Minibinder variants against a Burkholderiaceae DUF4440 protein

A binder at this site on a DUF4440 domain-containing protein from Burkholderiaceae meets two kinds of chemistry at once: a hydrophobic patch of phenylalanine and methionine, and a border of acidic, basic and amide groups that are costly to strip of water. All structures and outcomes described here come from computation, and none has been measured at the bench.

Target sequence: MQLNLPHVVAEVSAAFSAYERALADHDNFMINALFWQRPETVRYGVGDIQHGCDQIRAFRKTCPPVPQSRRLQRTVITTFGTDFATVSTEFISMETDQIGRQMQTWAKVGPDSQPEAGLHGGWRIVAAHVSQIDKP

Starting binder: GIEAEFDYLNRLSEEEYYRRGAEYIRRNRRQPVTDDDIYYKLRAARRHRNDPQVRRLVLSEIRAFFQ

Predicted structure:
């Protein structure tokens, strides 16, 4: 299994950037489109749990936008072959002195027969975990 | 169809886009969709009107209201 092939890292980086832009813009349509549209998809939020794409879509309907001051730091993308990746990052904002952490599992699971299969080459979030800690 | 309708709607001002877009969806819906869902889809369709892949996806979801 080849690790961190440059073209695969570039694909995942573009998909992750699109997801982060959608968060910043409160673009719930794009946020949901970048999650895997399956019942197996899991999101563990700071204060909530979603099993399956239906629960994630329901969460996004009521989820407030992220703070405008939100910035990422220490982003790490690791790719495994051509179809699997992890993205880990920390986020900070002026609204709190906590440090947020998000870990995401990405996979090339967009099927050719679905319209979104061409969206970022089929890269989708299949699992996500978000937490917060106080700054040391 | 829906593509031609949104070609027309996208030439309108922001206020007229939402007014006429909501009328179009309400007139044609066969599903019990809320106003919140209607405006959510209209916002996505306008935001992504110049991205063919995303536009196709948004219009497919609106078309599902008619089925």
């Amino acid at each position: 299994m080849q690790l961190n092939l440059p073209h695969v890292v570039a694909e995942v980086s573009a998909a992750f950037s699109a997801y982060e832009r959608a968060l910043a813009d409160h673009d719930n349509f794009m946020i949901n489109a970048l999650f895997w549209q399956r019942p197996e998809t899991v999101r563990y939020g700071v204060g909530d749990i979603q099993h399956g794409c239906d629960q994630i879509r329901a969460f996004r309907k009521t989820c407030p936008p992220v703070p405008q001051s939100r910035r990422l730091q220490r982003t790490v993308i690791t790719t495994f072959g051509t179809d699997f990746a992890t993205v880990s990052t920390e986020f900070i904002s002026m609204e709190t002195d906590q440090i947020g952490r998000q870990m995401q599992t990405w996979a090339k699971v967009g099927p050719d027969s679905q319209p979104e299969a061409g969206l970022h080459g089929g890269w989708r979030i299949v699992a996500a975990h978000v937490s917060q800690i106080d700054k040391p | 169809g829906i593509e031609a309708e949104f070609d027309y709607l996208n030439r309108l001002s922001e206020e007229e886009y939402y007014r006429r877009g909501a009328e179009y969806i309400r007139r044609n819906r066969r599903q019990p969709v809320t106003d919140d869902d209607i405006y959510y889809k209209l916002r996505a369709a306008r935001r992504h009107r110049n991205d063919p892949q995303v536009r196709r996806l948004v219009l497919s979801e609106i078309r599902a209201f008619f089925q």

The binder presents helix 3 (including positions 37 to 48) and helix 4 (including positions 53 to 65) to the target. Each variant is made from, and compared with, the working design, meaning the best one so far.

Variant 1. R43E reverses a charge on helix 3, and F65L exchanges an aromatic ring for an aliphatic chain on helix 4. Neither original residue keeps a steady contact with the target. The pair is far superior by the score and becomes the working design. The new residues make no lasting contact either, and binder Y40 loses its hydrogen bond to the backbone of target F29. The contacts do not explain the gain, and neither replacement can be credited alone.

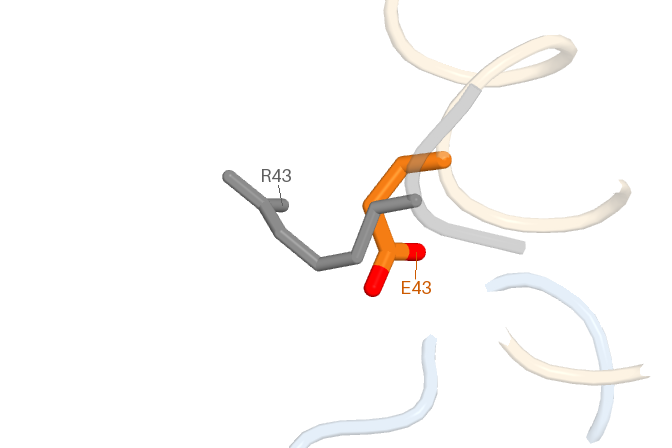
R43E, with the old side chain gray and the new one orange; target residues, blue in the close-ups, are too distant to appear here. Dashes in these pictures mark polar contacts in a single prediction; the description keeps to bonds found in a majority of the models.

Variant 2. A44G removes the helix 3 methyl group that rests against target F29. The calculation disfavors it, so A44 stays. Glycine hardly reaches the ring, and the cost probably reflects both the lost packing and glycine's poor helix propensity.

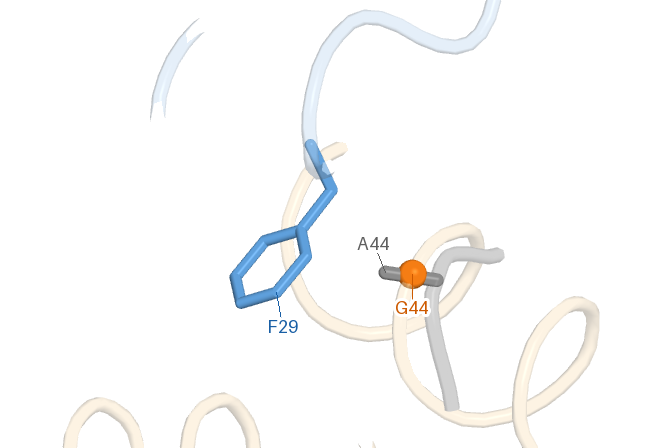
A44G beside target F29.

Variant 3. R47H replaces the helix 3 arginine that lies against target D27 and forms a salt bridge with it. This is predicted to impair binding severely, and R47 is kept. Histidine only grazes D27. Being shorter and mostly uncharged at neutral pH, it is probably a poor partner for that carboxylate.

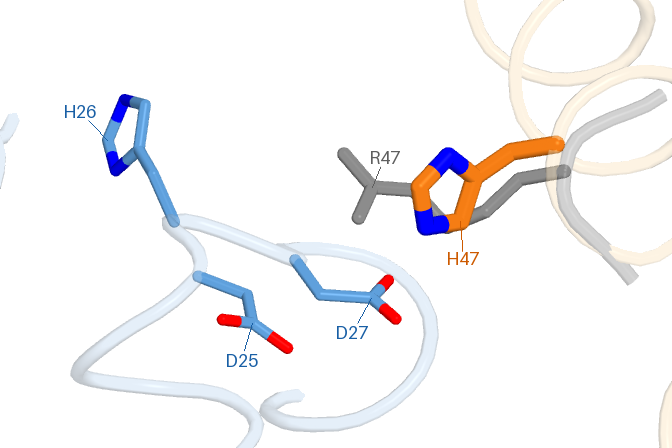
R47H with target D25, H26 and D27.

Variant 4. V54I and E61F enlarge two helix 4 residues: the valine touches target F29 and M30, and the glutamate lies against F29. The variant is far inferior by the score and is dropped. I54 touches only M30, while F61 still meets F29. Added bulk may disturb the fit around the ring, though either replacement could be responsible.

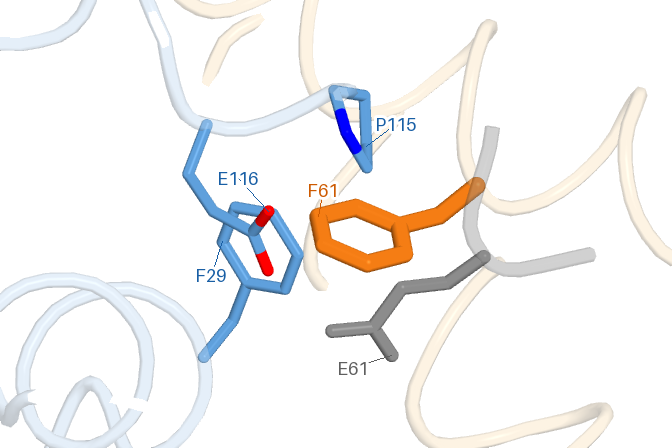
E61F with target F29, P115 and E116.

Variant 5. Y40Q replaces the helix 3 tyrosine that covers target N28 and F29 and, in the working design, hydrogen bonds to N32. It is predicted to destabilize the complex greatly, so Y40 remains. Glutamine loses these contacts and merely brushes target K61. A flexible amide apparently cannot stand in for a broad ring tipped with a hydroxyl.

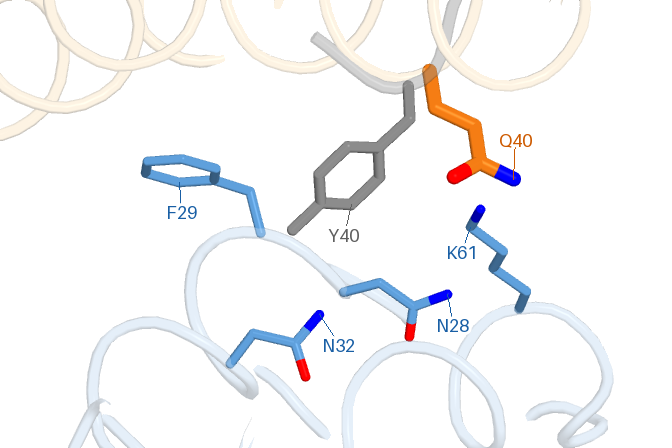
Y40Q with target N28, F29, N32 and K61.

Variant 6. V58A trims a helix 4 residue that touches target F29. The score is essentially unchanged, and the working design keeps valine. Alanine still reaches F29, and binder Q53 gains a contact with target L119. The valine's extra methyl groups seem to add little.

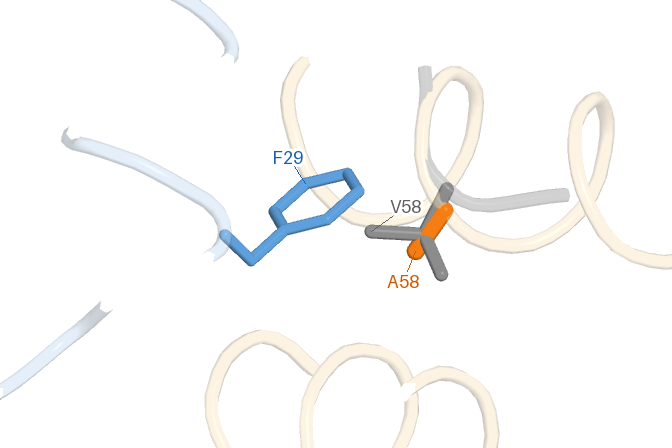
V58A beside target F29.

Variant 7. V58W puts an indole in place of the same valine next to target F29. The calculation strongly disfavors it, and it is set aside. The binder can no longer be placed reliably on the target, so its new contacts are unknown. Since valine and alanine both fit, the likely problem is a lack of room.

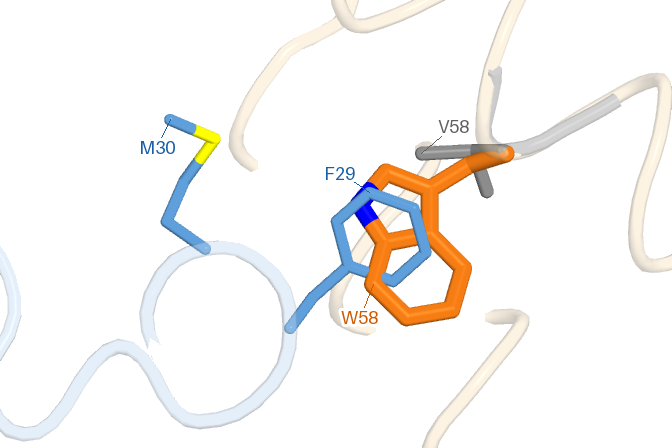
V58W laid onto the earlier design's pose, with target F29 and M30.

Variant 8. A44L enlarges the alanine against target F29, while Q53Y replaces a helix 4 glutamine that hydrogen bonds to the backbone of target G118. Together they are far inferior by the score, and neither is kept. No trustworthy binding geometry emerges. Leucine may crowd F29, or tyrosine may fit the target loop badly, but the two effects cannot be separated.

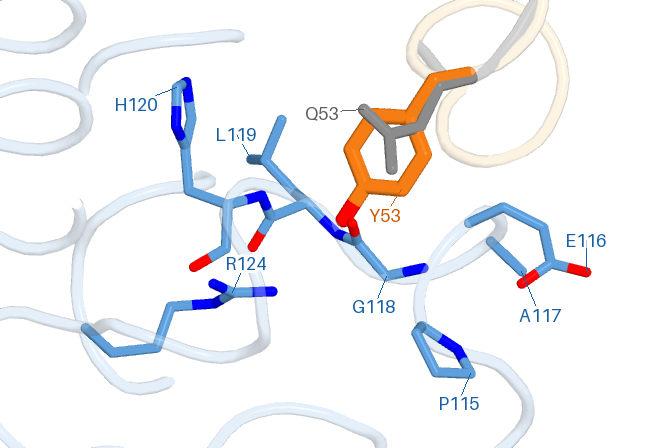
Q53Y laid onto the earlier design's pose, with target P115 through H120 and R124.

Variant 9. E61S shortens the helix 4 glutamate that lies along target F29. The replacement is predicted to impair binding sharply and is not adopted. Serine holds no steady target contact, and binder V54 also loses touch with F29. Glutamate's methylene groups probably help enclose the ring, which serine is too short to do.

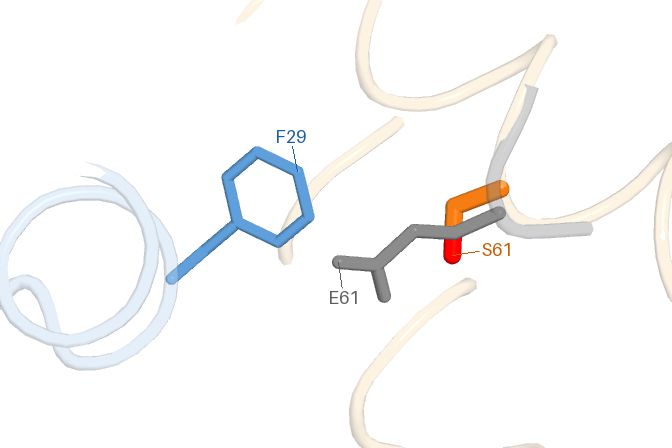
E61S beside target F29.

Variant 10. A44G returns together with E61Q, altering a residue on each helix that touches target F29. The combination is heavily disfavored by the calculation and is discarded. G44 has little contact with F29, while Q61 maintains it. Binder D36 gains a salt bridge to target K61, and binder Y40 now meets target R57. Glycine probably contributes to the loss, since it is unfavorable alone, but the contacts do not explain why the pair fares so poorly.

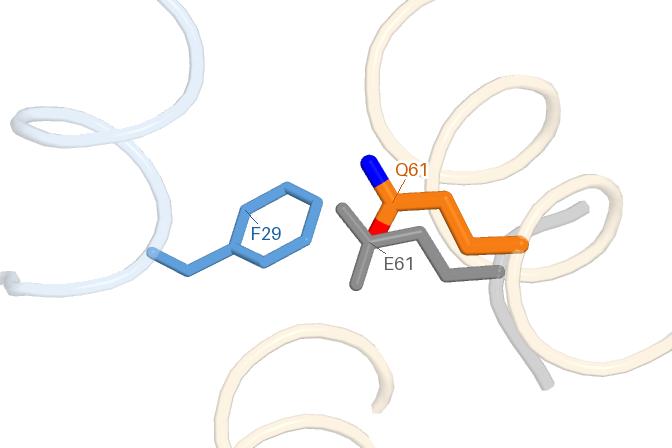
E61Q beside target F29.

Variant 11. H48K replaces a helix 3 histidine that hydrogen bonds to target D27, and L57Y replaces a helix 4 leucine that contacts target F29 and L119. The pair is predicted to destabilize the complex severely, so both originals stay. The modelled arrangement is too uncertain to assign contacts. Lysine may miss histidine's hydrogen bond geometry, or tyrosine may be too large for the leucine's space.

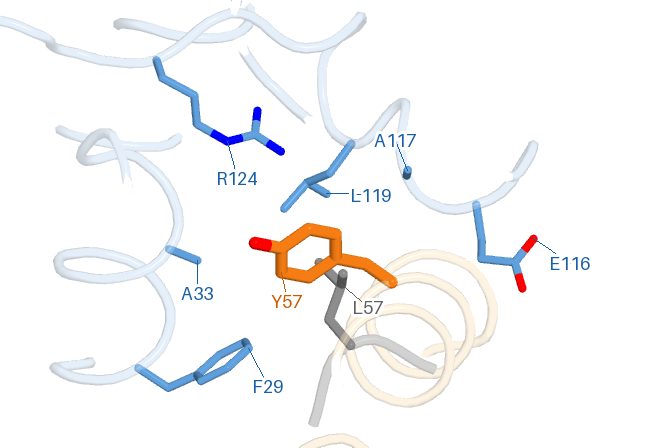
L57Y with nearby target residues, including F29, A33 and L119.

Variant 12. K41Y places an aromatic ring on helix 3, where the lysine has no persistent target contact. This is predicted to improve binding, and Y41 joins the working design. The tyrosine makes only glancing contact with target R57, too little to explain the gain clearly. Removing a positive charge near that arginine may relieve some repulsion.

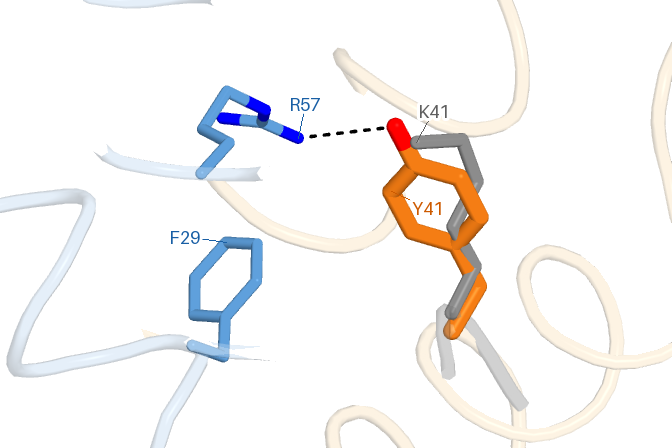
K41Y with target F29 and R57.

Variant 13. R47L replaces the arginine paired with target D27, and L57G removes the leucine side chain that now touches target F29 and Q114. By the score the result is far inferior, and it is not carried forward. The calculation finds no dependable placement for the binder. Losing a salt bridge, losing hydrophobic cover and putting glycine in a helix are all plausible causes.

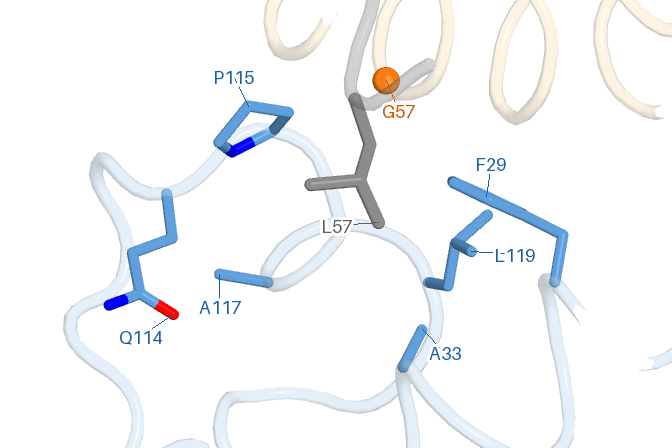
L57G with nearby target residues, including F29, Q114 and L119.

Variant 14. Y40Q is repeated with Y41 now beside it. The original Y40 still lies against target N28 and F29 and hydrogen bonds to N32. The calculation again strongly disfavors the replacement, and Y40 is retained. As before, glutamine only skims target K61, which suggests that the neighboring tyrosine cannot take over the role of Y40.

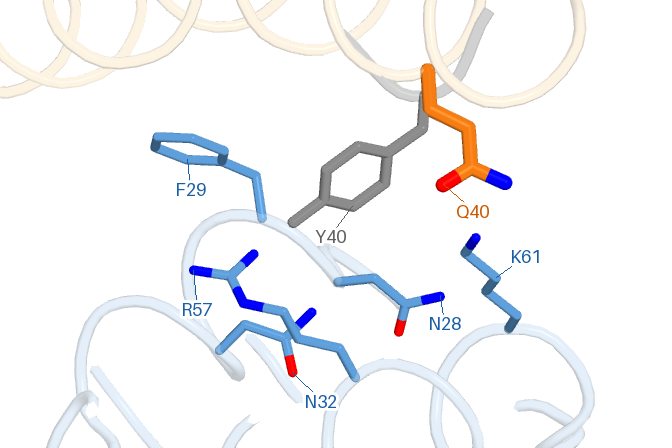
Y40Q with target N28, F29, N32, R57 and K61.

Variant 15. Y40T shortens the residue that meets target N28, F29 and N32, while V54E puts a charge where valine contacts target F29 and M30. The two are predicted to impair binding greatly and are rejected. No well-defined complex is obtained. Threonine probably lacks the tyrosine's reach, and a carboxylate should be costly to bury against hydrophobic side chains, but neither effect is isolated.

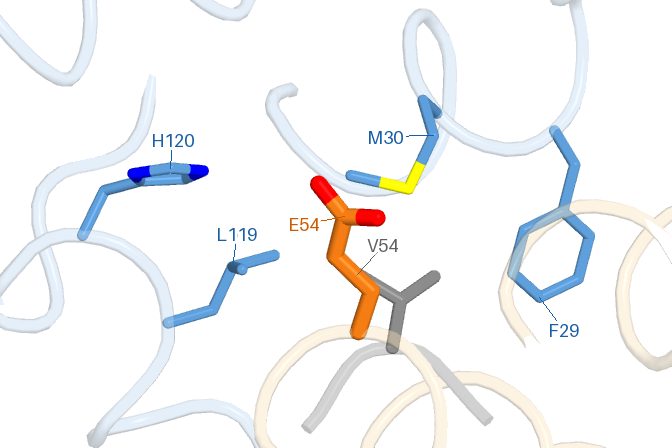
V54E with target F29, M30, L119 and H120.

Variant 16. E61Q, this time alone, neutralizes the glutamate that touches target F29 and now also forms a salt bridge with target R57. The calculation rates it about level with the working design, which keeps E61. Glutamine gives up the salt bridge but stays against F29. Taken with E61S, this suggests that reach matters more than charge here. The large loss in variant 10 may therefore depend on the pairing with A44G or on the earlier background.

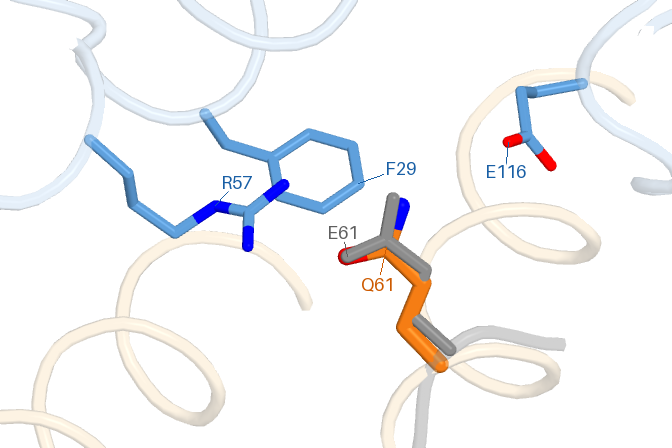
E61Q with target F29, R57 and E116.

The best design overall is variant 12, which carries R43E, F65L and K41Y. It is far superior to the starting binder by the score, and its interface is predicted with confidence.

Final binder: GIEAEFDYLNRLSEEEYYRRGAEYIRRNRRQPVTDDDIYYYLEAARRHRNDPQVRRLVLSEIRALFQ

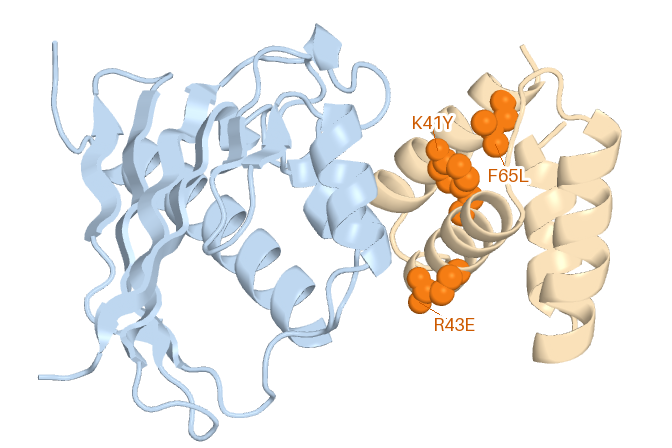
The whole final complex, with the target pale blue, the binder pale orange and side chains that differ from the start as orange spheres.

The predictions favor a binder that closely surrounds target F29, using Y40 and A44 from helix 3 and V54, L57, V58 and E61 from helix 4. Position 40 does best with tyrosine, which also reaches target N28 and N32. Alanine is preferred to glycine at 44, position 58 accepts the small side chains of valine or alanine, and position 61 suits the length of glutamate or glutamine. The aliphatic V54 and L57 appear worth keeping, although they are changed only in paired replacements.

Around this center, the favored design matches the polar border. Binder R47 forms a salt bridge with target D27, and histidine is a poor substitute. Binder H48 hydrogen bonds to the same aspartate, Q53 meets the target loop at A117 and L119, and D37 pairs with target K61, though none of these three is tested alone. At the margin, the predictions prefer tyrosine to lysine at 41, and favor E43 and L65 as a pair despite their lack of steady contacts. They argue against shortening positions 40, 44, 47 or 61 and against tryptophan at 58. Less certainly, they also discourage extra bulk elsewhere around target F29, or a charge at binder position 54.